Q: The target is a DUF1840 domain-containing protein from Legionella: MLVKFVSDAYENIVMFEKVARELISMMGHSGEIPGALTEEQIPEALAMLQSALEKQRQAPSKQGFDDEEEEKPVSLSNRAFPLVNMLKSAAREKADVLWDFQ

The starting antibody Fv is: VH: EVQLVQSGAEVKKPGSSVKVSCKASGGTFSKFAISWVRQAPGQGLEWMGAIYAFFGTTNYAQKFQGRVTITADESTSTAYMELSSLRSEDTAVYYCARRARGGGRLAYWGQGTLVTVSS VL: NFMLTQPHSVSESPGKTVTISCTRSSGSIGTHSLQWYQQRPGSAPTTVIYEDSKRPSGVPDRFSGSIDSSSNSASLTISGLKTEDEADYYCQSVGGSLFLFIFGGGTKLTVL

A model of the two together, with the target as the first chain:
Amino acid sequence: MLVKFVSDAYENIVMFEKVARELISMMGHSGEIPGALTEEQIPEALAMLQSALEKQRQAPSKQGFDDEEEEKPVSLSNRAFPLVNMLKSAAREKADVLWDFQ
Amino acid sequence: EVQLVQSGAEVKKPGSSVKVSCKASGGTFSKFAISWVRQAPGQGLEWMGAIYAFFGTTNYAQKFQGRVTITADESTSTAYMELSSLRSEDTAVYYCARRARGGGRLAYWGQGTLVTVSS
Amino acid sequence: NFMLTQPHSVSESPGKTVTISCTRSSGSIGTHSLQWYQQRPGSAPTTVIYEDSKRPSGVPDRFSGSIDSSSNSASLTISGLKTEDEADYYCQSVGGSLFLFIFGGGTKLTVL
Repeated sequence: MLVKFVSDAYENIVMFEKVARELISMMGHSGEIPGALTEEQIPEALAMLQSALEKQRQAPSKQGFDDEEEEKPVSLSNRAFPLVNMLKSAAREKADVLWDFQ
Repeated sequence: EVQLVQSGAEVKKPGSSVKVSCKASGGTFSKFAISWVRQAPGQGLEWMGAIYAFFGTTNYAQKFQGRVTITADESTSTAYMELSSLRSEDTAVYYCARRARGGGRLAYWGQGTLVTVSS
Repeated sequence: NFMLTQPHSVSESPGKTVTISCTRSSGSIGTHSLQWYQQRPGSAPTTVIYEDSKRPSGVPDRFSGSIDSSSNSASLTISGLKTEDEADYYCQSVGGSLFLFIFGGGTKLTVL
């Protein structure tokens, strides 16, 4: 299933349920869908999400160039980028963020 | 500019229901929560619940859980509050109010709707 | 959740200064922004202070808000008191659940 995130401060975002649930958990939210962050909760949720994503980025990975170029899997950090930007904009504009199944 | 215009005063009998409307204009309706707040004569402000119209997401004060229903119609930019099983202590002015950005404040208020519950 | 406690009434003479308190029962007063509303008889409330100490456009600077962490309270201070300031005043914060608003019990200000 698809999950839609909305805020007055940003364009709507759609993602797969599994990705959405993982990111919502990283924000320190209970993980309910439908769910919300009030404007007051967003600064802490953003900090938690960014910290969790940074820990994933620091995980050991293969470095260097192989004989054949291979496509890298899409990282959770890349998939999270729109939501991180929504939270940053919502924090600046003091707007809520809500989500529900599409 | 945001305006909230409510339906007119109502006189109701105990045990009945009332449905108050709140029509919003001059702004984005669906992406801001609409709250309902009541005030009994000579009493303070009491938050009843809210709706976020884009999803139809609601939250109700525990005191009114099971008796209040808040809905929204995006096509008419109108929120509704229905209170059932009315009692004389439900006599109050009922306000709709829209949340603004910043501080969790209710920046825009309707004019209020007097609901009188009498036998 | 928590309660916000205000005195039932306060009074003071024109030209003087009055302070209305708002004490939070549990958790820190500083956890969420605190608002103050003025309500004149027969009218909807209007915001006089938001985000603890900010004034909306059109609210005179003789209205001020502050937070005191040691007493876990907020204060609305009105200096240069005018008869038109006679109204009910409510503090307000938000609770832990979505869009949950918590109001203080209200304070009737009388200007004698």

A: Every structure described here, and every gain, loss or lack of change, is a computed estimate rather than a measurement.

Q: Numbering sequentially along each chain, what do heavy G102R, light H32R and light E51Q do?

A: They are expected to hurt, so the starting design remains the baseline. All three make the loops more positive, but neither design can be placed reliably on the target, so contacts offer no explanation.

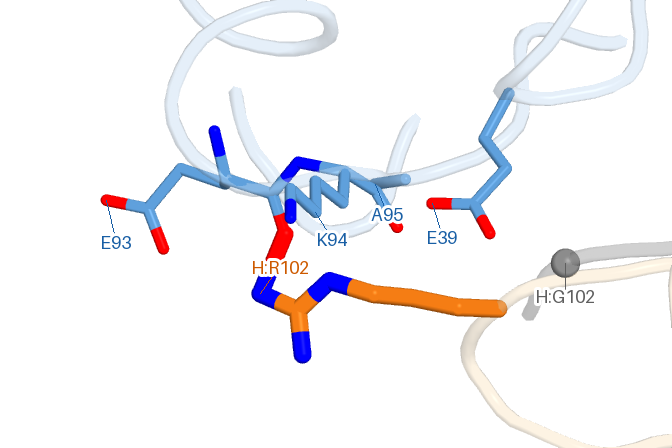
Heavy G102R near target E39, E93, K94 and A95, with the old binder overlaid on the new pose, the old side chain gray, the new one orange and target residues blue. In every panel, a dashed line is a polar contact in that particular model; a bond that most other predictions lack is treated as absent in the text.

Q: What about heavy R101A with light V94L?

A: This design is less likely to bind, by the model, and is dropped. It removes a charge from CDR-H3 and enlarges a hydrophobic side chain in CDR-L3, but its placement remains uncertain, as does the cause.

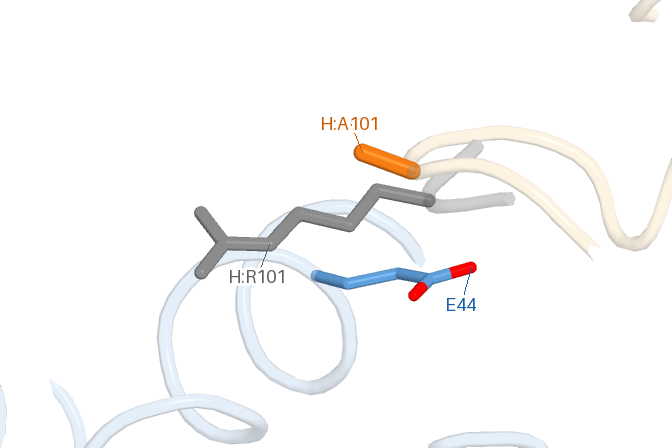
Heavy R101A near target E44, with the old binder overlaid on the new pose.

Q: And heavy R99K?

A: That substitution is expected to help, and it enters the baseline. The antibody now takes a defined position, with this CDR-H3 lysine forming a salt bridge to target D96. Arginine is also positive, so the difference may be that lysine's smaller tip fits better.

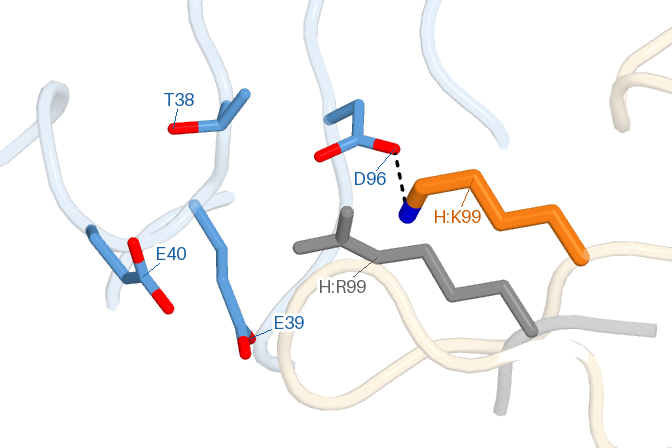
Heavy R99K with target T38, E39, E40 and D96.

Q: How do heavy F55M and light S33R fare?

A: By the model, the design is more likely to bind, and both carry forward. In CDR-L1, light R33 replaces serine's hydrogen bonds to target E40 with packing and a salt bridge. In CDR-H2, heavy M55 keeps target L98 and D100 and adds P34, but gives up the ring's contacts with K4, V6 and W99. The pose shifts, and heavy F54 picks up target L98 and W99, perhaps compensating. Neither substitution can be credited alone.

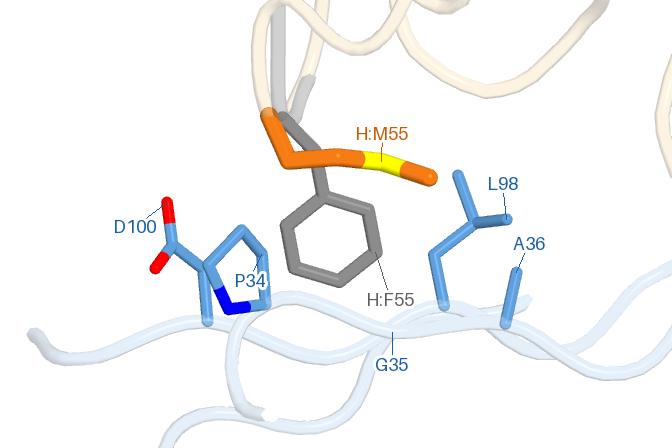
Heavy F55M near target P34, L98 and D100, with the old binder overlaid on the new pose.

Q: What happens with heavy F54V and light L98I?

A: Binding becomes far less likely, by the model, so the baseline stands. Heavy F54 lies against target K4, V6, L98, W99 and D100, and light L98 against target A36 and T38. The variant has no dependable pose. Valine may be too small to cover those strands, though the change in branching at light 98 could also matter.

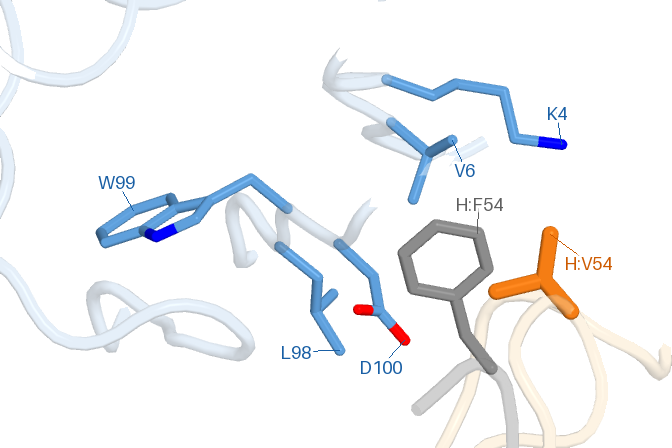
Heavy F54V with target K4, V6, L98, W99 and D100.

Q: And heavy Y52L with heavy M55F?

A: The pair is expected to help and becomes part of the baseline. Heavy L52 loses tyrosine's hydrogen bond and packing with target D96 but still touches target L98. The restored heavy F55 covers target V6, L98, W99 and D100, while heavy F54 withdraws from the latter three. As the pose shifts, heavy K99 gains a salt bridge to target D8, heavy K31 bonds to the backbone of target Y10, and heavy T57 meets target L98. The benefit may come from this overall reseating.

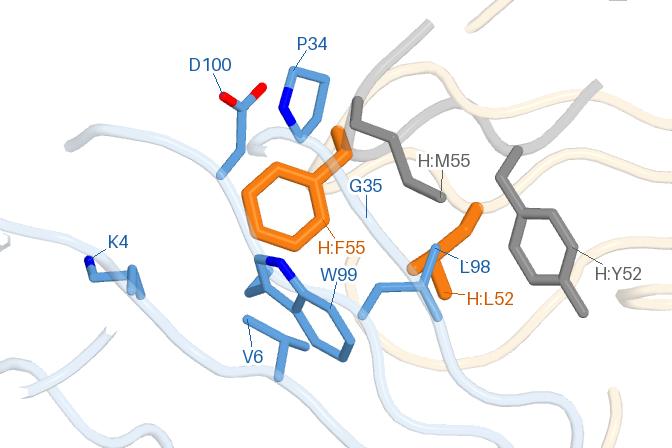
Heavy M55F and Y52L with target V6, L98, W99 and D100.

Q: What do heavy K99S and light L98F do?

A: They are expected to hurt badly and are not kept. Serine cannot make the lysine's salt bridge to target D8, and phenylalanine may crowd the spot where light L98 sits against target A36, T38, D96 and L98. No reliable pose emerges, and either substitution could be responsible.

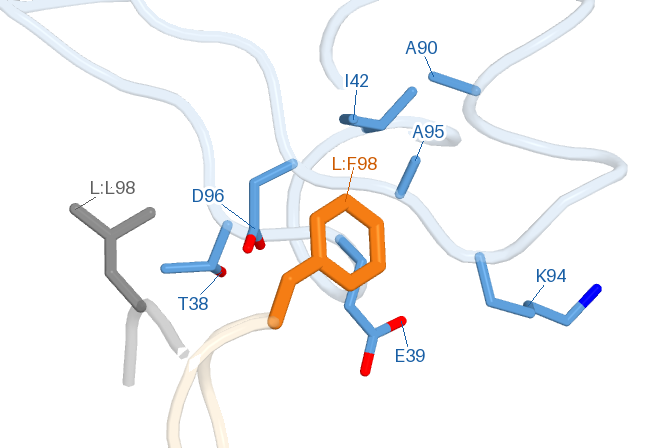
Light L98F near target T38, E39 and D96, with the variant overlaid on the earlier pose.

Q: How about light G95R, G96H and L98H together?

A: That design is much less likely to bind, by the model, and is set aside. In the baseline, the two glycines only graze the target's T38 to E40 stretch, while light L98 supplies hydrophobic packing. Bulky, polar replacements might distort CDR-L3, but the variant's placement is too uncertain to tell.

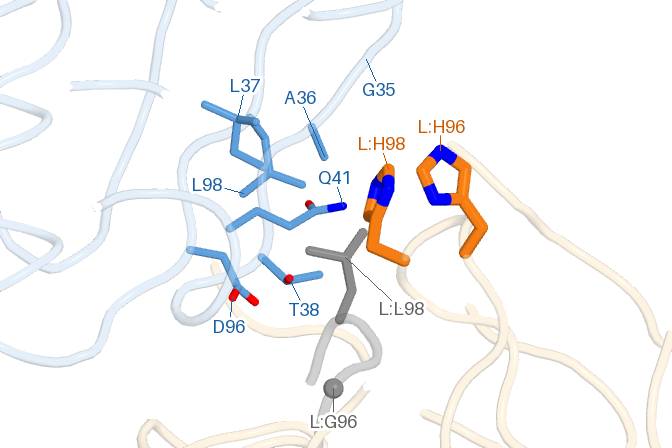
Light L98H and G96H with target A36, T38, D96 and L98.

Q: What does light V94K do alone?

A: It is expected to make little difference, so the baseline stays. Valine only brushes target E39 and E40, whereas lysine forms salt bridges with target E39 and D96. However, light R33 loses its own bridge to target E39 and CDR-H3 exchanges several contacts, so gains and losses may cancel.

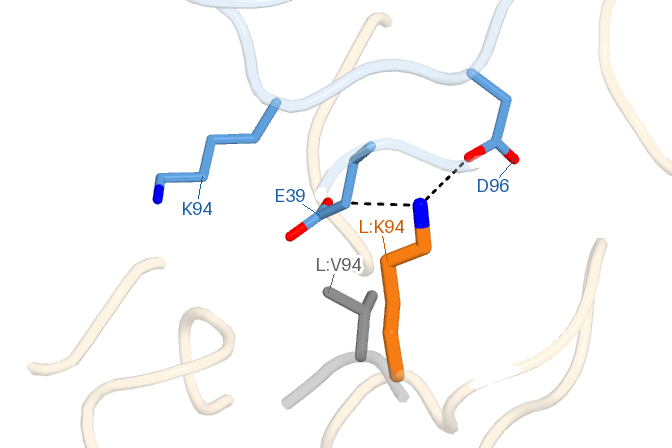
Light V94K with target E39, K94 and D96.

Q: And heavy F54I alone?

A: The model makes this design far less likely to bind, and it is dropped. Phenylalanine reaches target K4 and V6, but isoleucine reaches only V6. The pose shifts, heavy K99 switches from target D8 to D96, and heavy T57 leaves target L98. That wider rearrangement may be the real cost.

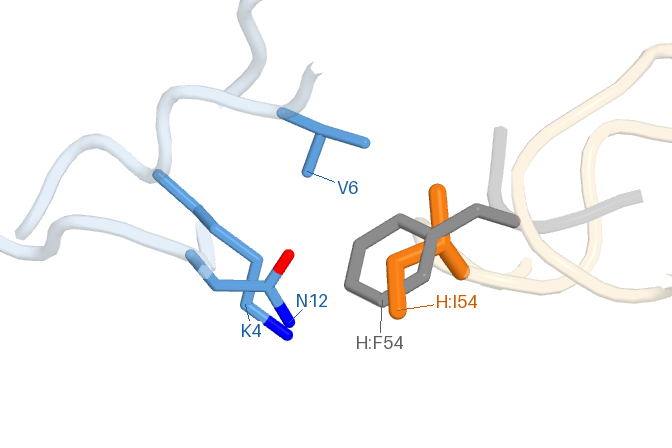
Heavy F54I with target K4, V6 and N12.

Q: What if light V94K comes with light S97E?

A: Predicted binding is about as likely as before, and the baseline is unchanged. Light K94 again bridges to target E39 and D96, with the same trades elsewhere. Light E97, like the serine, only skims target T38 and seems to add little.

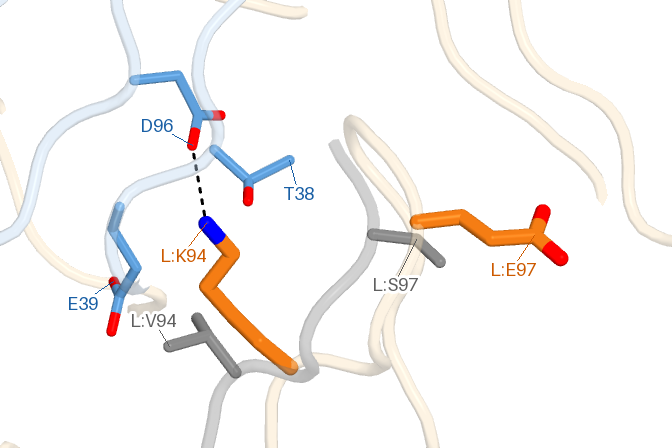
Light V94K and S97E with target T38, E39 and D96.

Q: And heavy F54I, light V94K and light S97E in one design?

A: Together they are expected to help, and all three join the baseline. Heavy I54 again touches only target V6, light K94 bridges to target E39 and D96, and light E97 makes no lasting contact. This time heavy K99 keeps target D8, and heavy T57 keeps target L98. The light substitutions may hold the antibody in a position where isoleucine fits. Adding up the separate outcomes, one strongly harmful and one neutral, would miss this result.

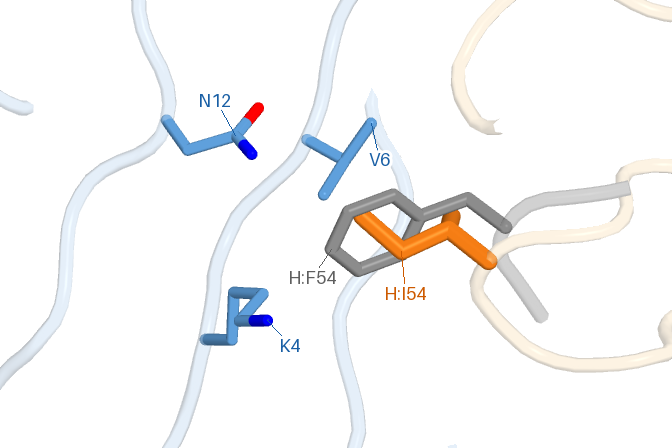
Heavy F54I in the combined design, with target K4, V6 and N12.

Q: What is the effect of heavy F55S?

A: It is expected to hurt greatly, so phenylalanine stays. The ring spans target K4, V6, L98, W99 and D100, and with serine the model finds no convincing pose. A small polar side chain probably cannot cover this broad strand surface.

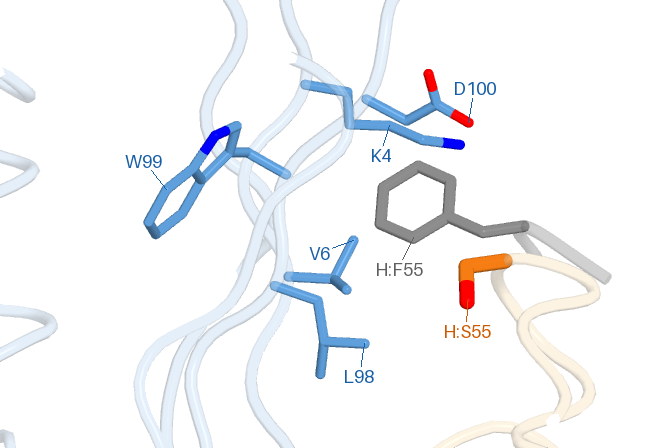
Heavy F55S with target K4, V6, L98, W99 and D100.

Q: How does heavy L52R do?

A: The design is less likely to bind, by the model, and leucine is retained. Arginine gains salt bridges to target D8 and D96 but gives up packing against target L98, and light K94 loses its bridge to target D96. The new charge may compete for acids that already have partners.

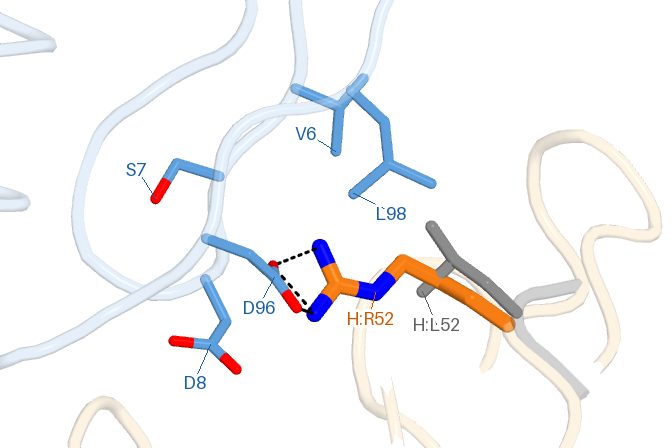
Heavy L52R with target D8, D96 and L98.

Q: What about heavy G103R?

A: This substitution is expected to hurt and is left out. Glycine hydrogen-bonds, backbone to backbone, with target E93 and K94, which arginine hardly reaches. Light K94 also trades its bridges to target E39 and D96 for one to E40. Having no side chain probably lets CDR-H3 approach closely here.

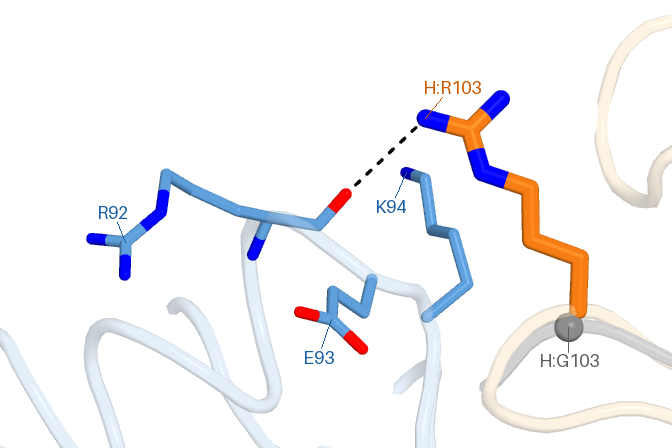
Heavy G103R with target R92, E93 and K94.

Q: And heavy F55Y?

A: Binding is less likely, by the model, so the baseline holds. Tyrosine keeps the ring's packing partners and adds a hydrogen bond to the backbone of target K4, but light H32 loses target E39 and light L98 loses target L98. Accommodating the hydroxyl may loosen the light chain's fit.

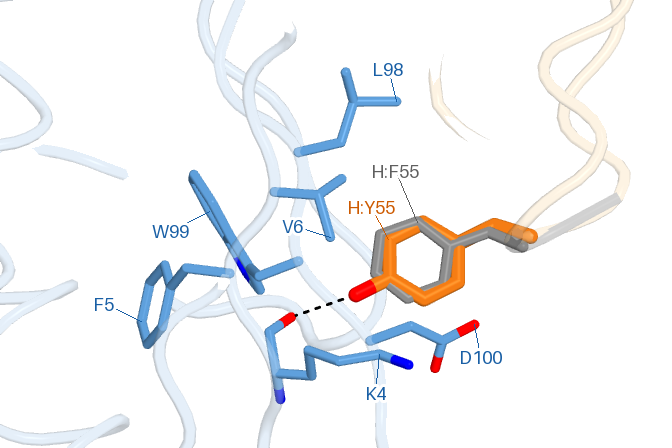
Heavy F55Y with target K4, V6, L98, W99 and D100.

Q: What comes of heavy K31W with heavy F55S?

A: The pair is expected to hurt severely and is discarded. In the baseline, heavy K31 in CDR-H1 bonds to the backbone of target S7 and Y10, while heavy F55 covers the strands. The variant cannot be placed with confidence. Heavy F55S is very damaging alone, so tryptophan's own effect is unclear.

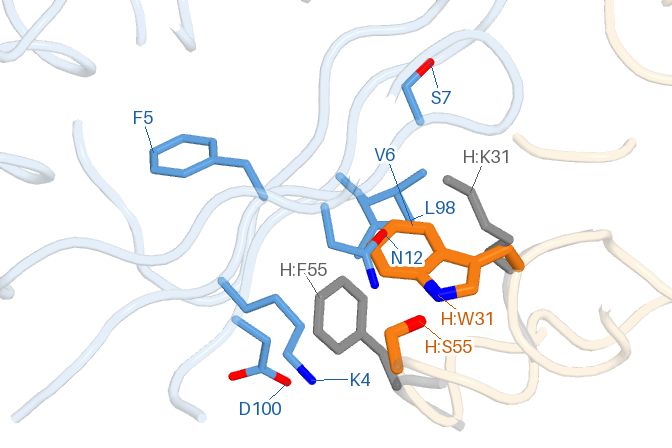
Heavy K31W and F55S near target V6, S7, N12 and L98, with the variant overlaid on the earlier pose.

Q: And light T31K with light F101L?

A: They are expected neither to help nor to hurt, and are not kept. Light 31 swaps a glancing contact with target E39 for one with target K94, and light 101 has no stable target contact either way. Light H32 and R33 gain hydrogen bonds while light K94 loses its bridge to target E39, plausibly an even trade.

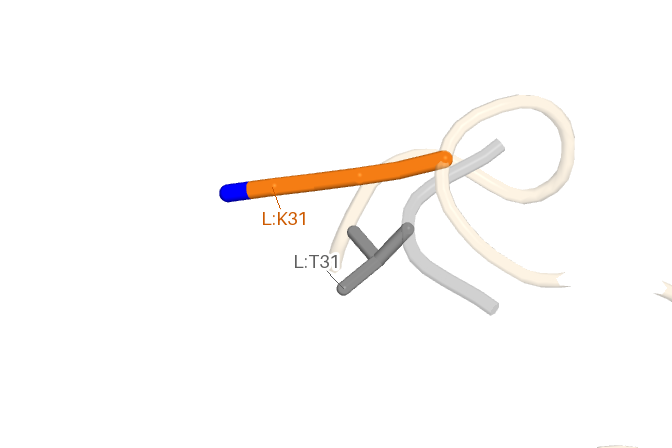
Light T31K, with no target residue close enough to draw.

Q: Which design is best overall?

A: The one carrying heavy Y52L, F54I and R99K with light S33R, V94K and S97E. By the model, it is far more likely to bind than the start: VH: EVQLVQSGAEVKKPGSSVKVSCKASGGTFSKFAISWVRQAPGQGLEWMGAILAIFGTTNYAQKFQGRVTITADESTSTAYMELSSLRSEDTAVYYCARKARGGGRLAYWGQGTLVTVSS VL: NFMLTQPHSVSESPGKTVTISCTRSSGSIGTHRLQWYQQRPGSAPTTVIYEDSKRPSGVPDRFSGSIDSSSNSASLTISGLKTEDEADYYCQSKGGELFLFIFGGGTKLTVL

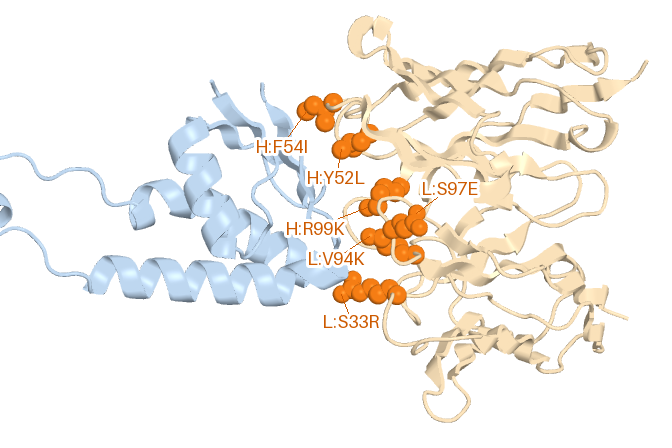
The whole final complex, with the target pale blue, the binder pale orange and side chains that differ from the start as orange spheres.

Q: What does this target want from a binder?

A: The predictions favor hydrophobic cover for the strands around target V6 and L98: phenylalanine at heavy 55, supported by leucines at heavy 52 and light 98. They favor lysine at heavy 99 facing target D8 and, within the final combination, at light 94 facing target E39 and D96. Heavy K31 and the CDR-H3 stretch R101, G102 and G103 add hydrogen bonds.

They disfavor serine or tyrosine at heavy 55 and arginine at heavy 52 or 103, so extra positive charge is no general remedy, even beside acidic residues. Designs that add bulk at light 95, 96 or 98 also fare poorly, though none isolates a single cause. Isoleucine at heavy 54 is favored only alongside light K94 and E97, so those three are best kept together.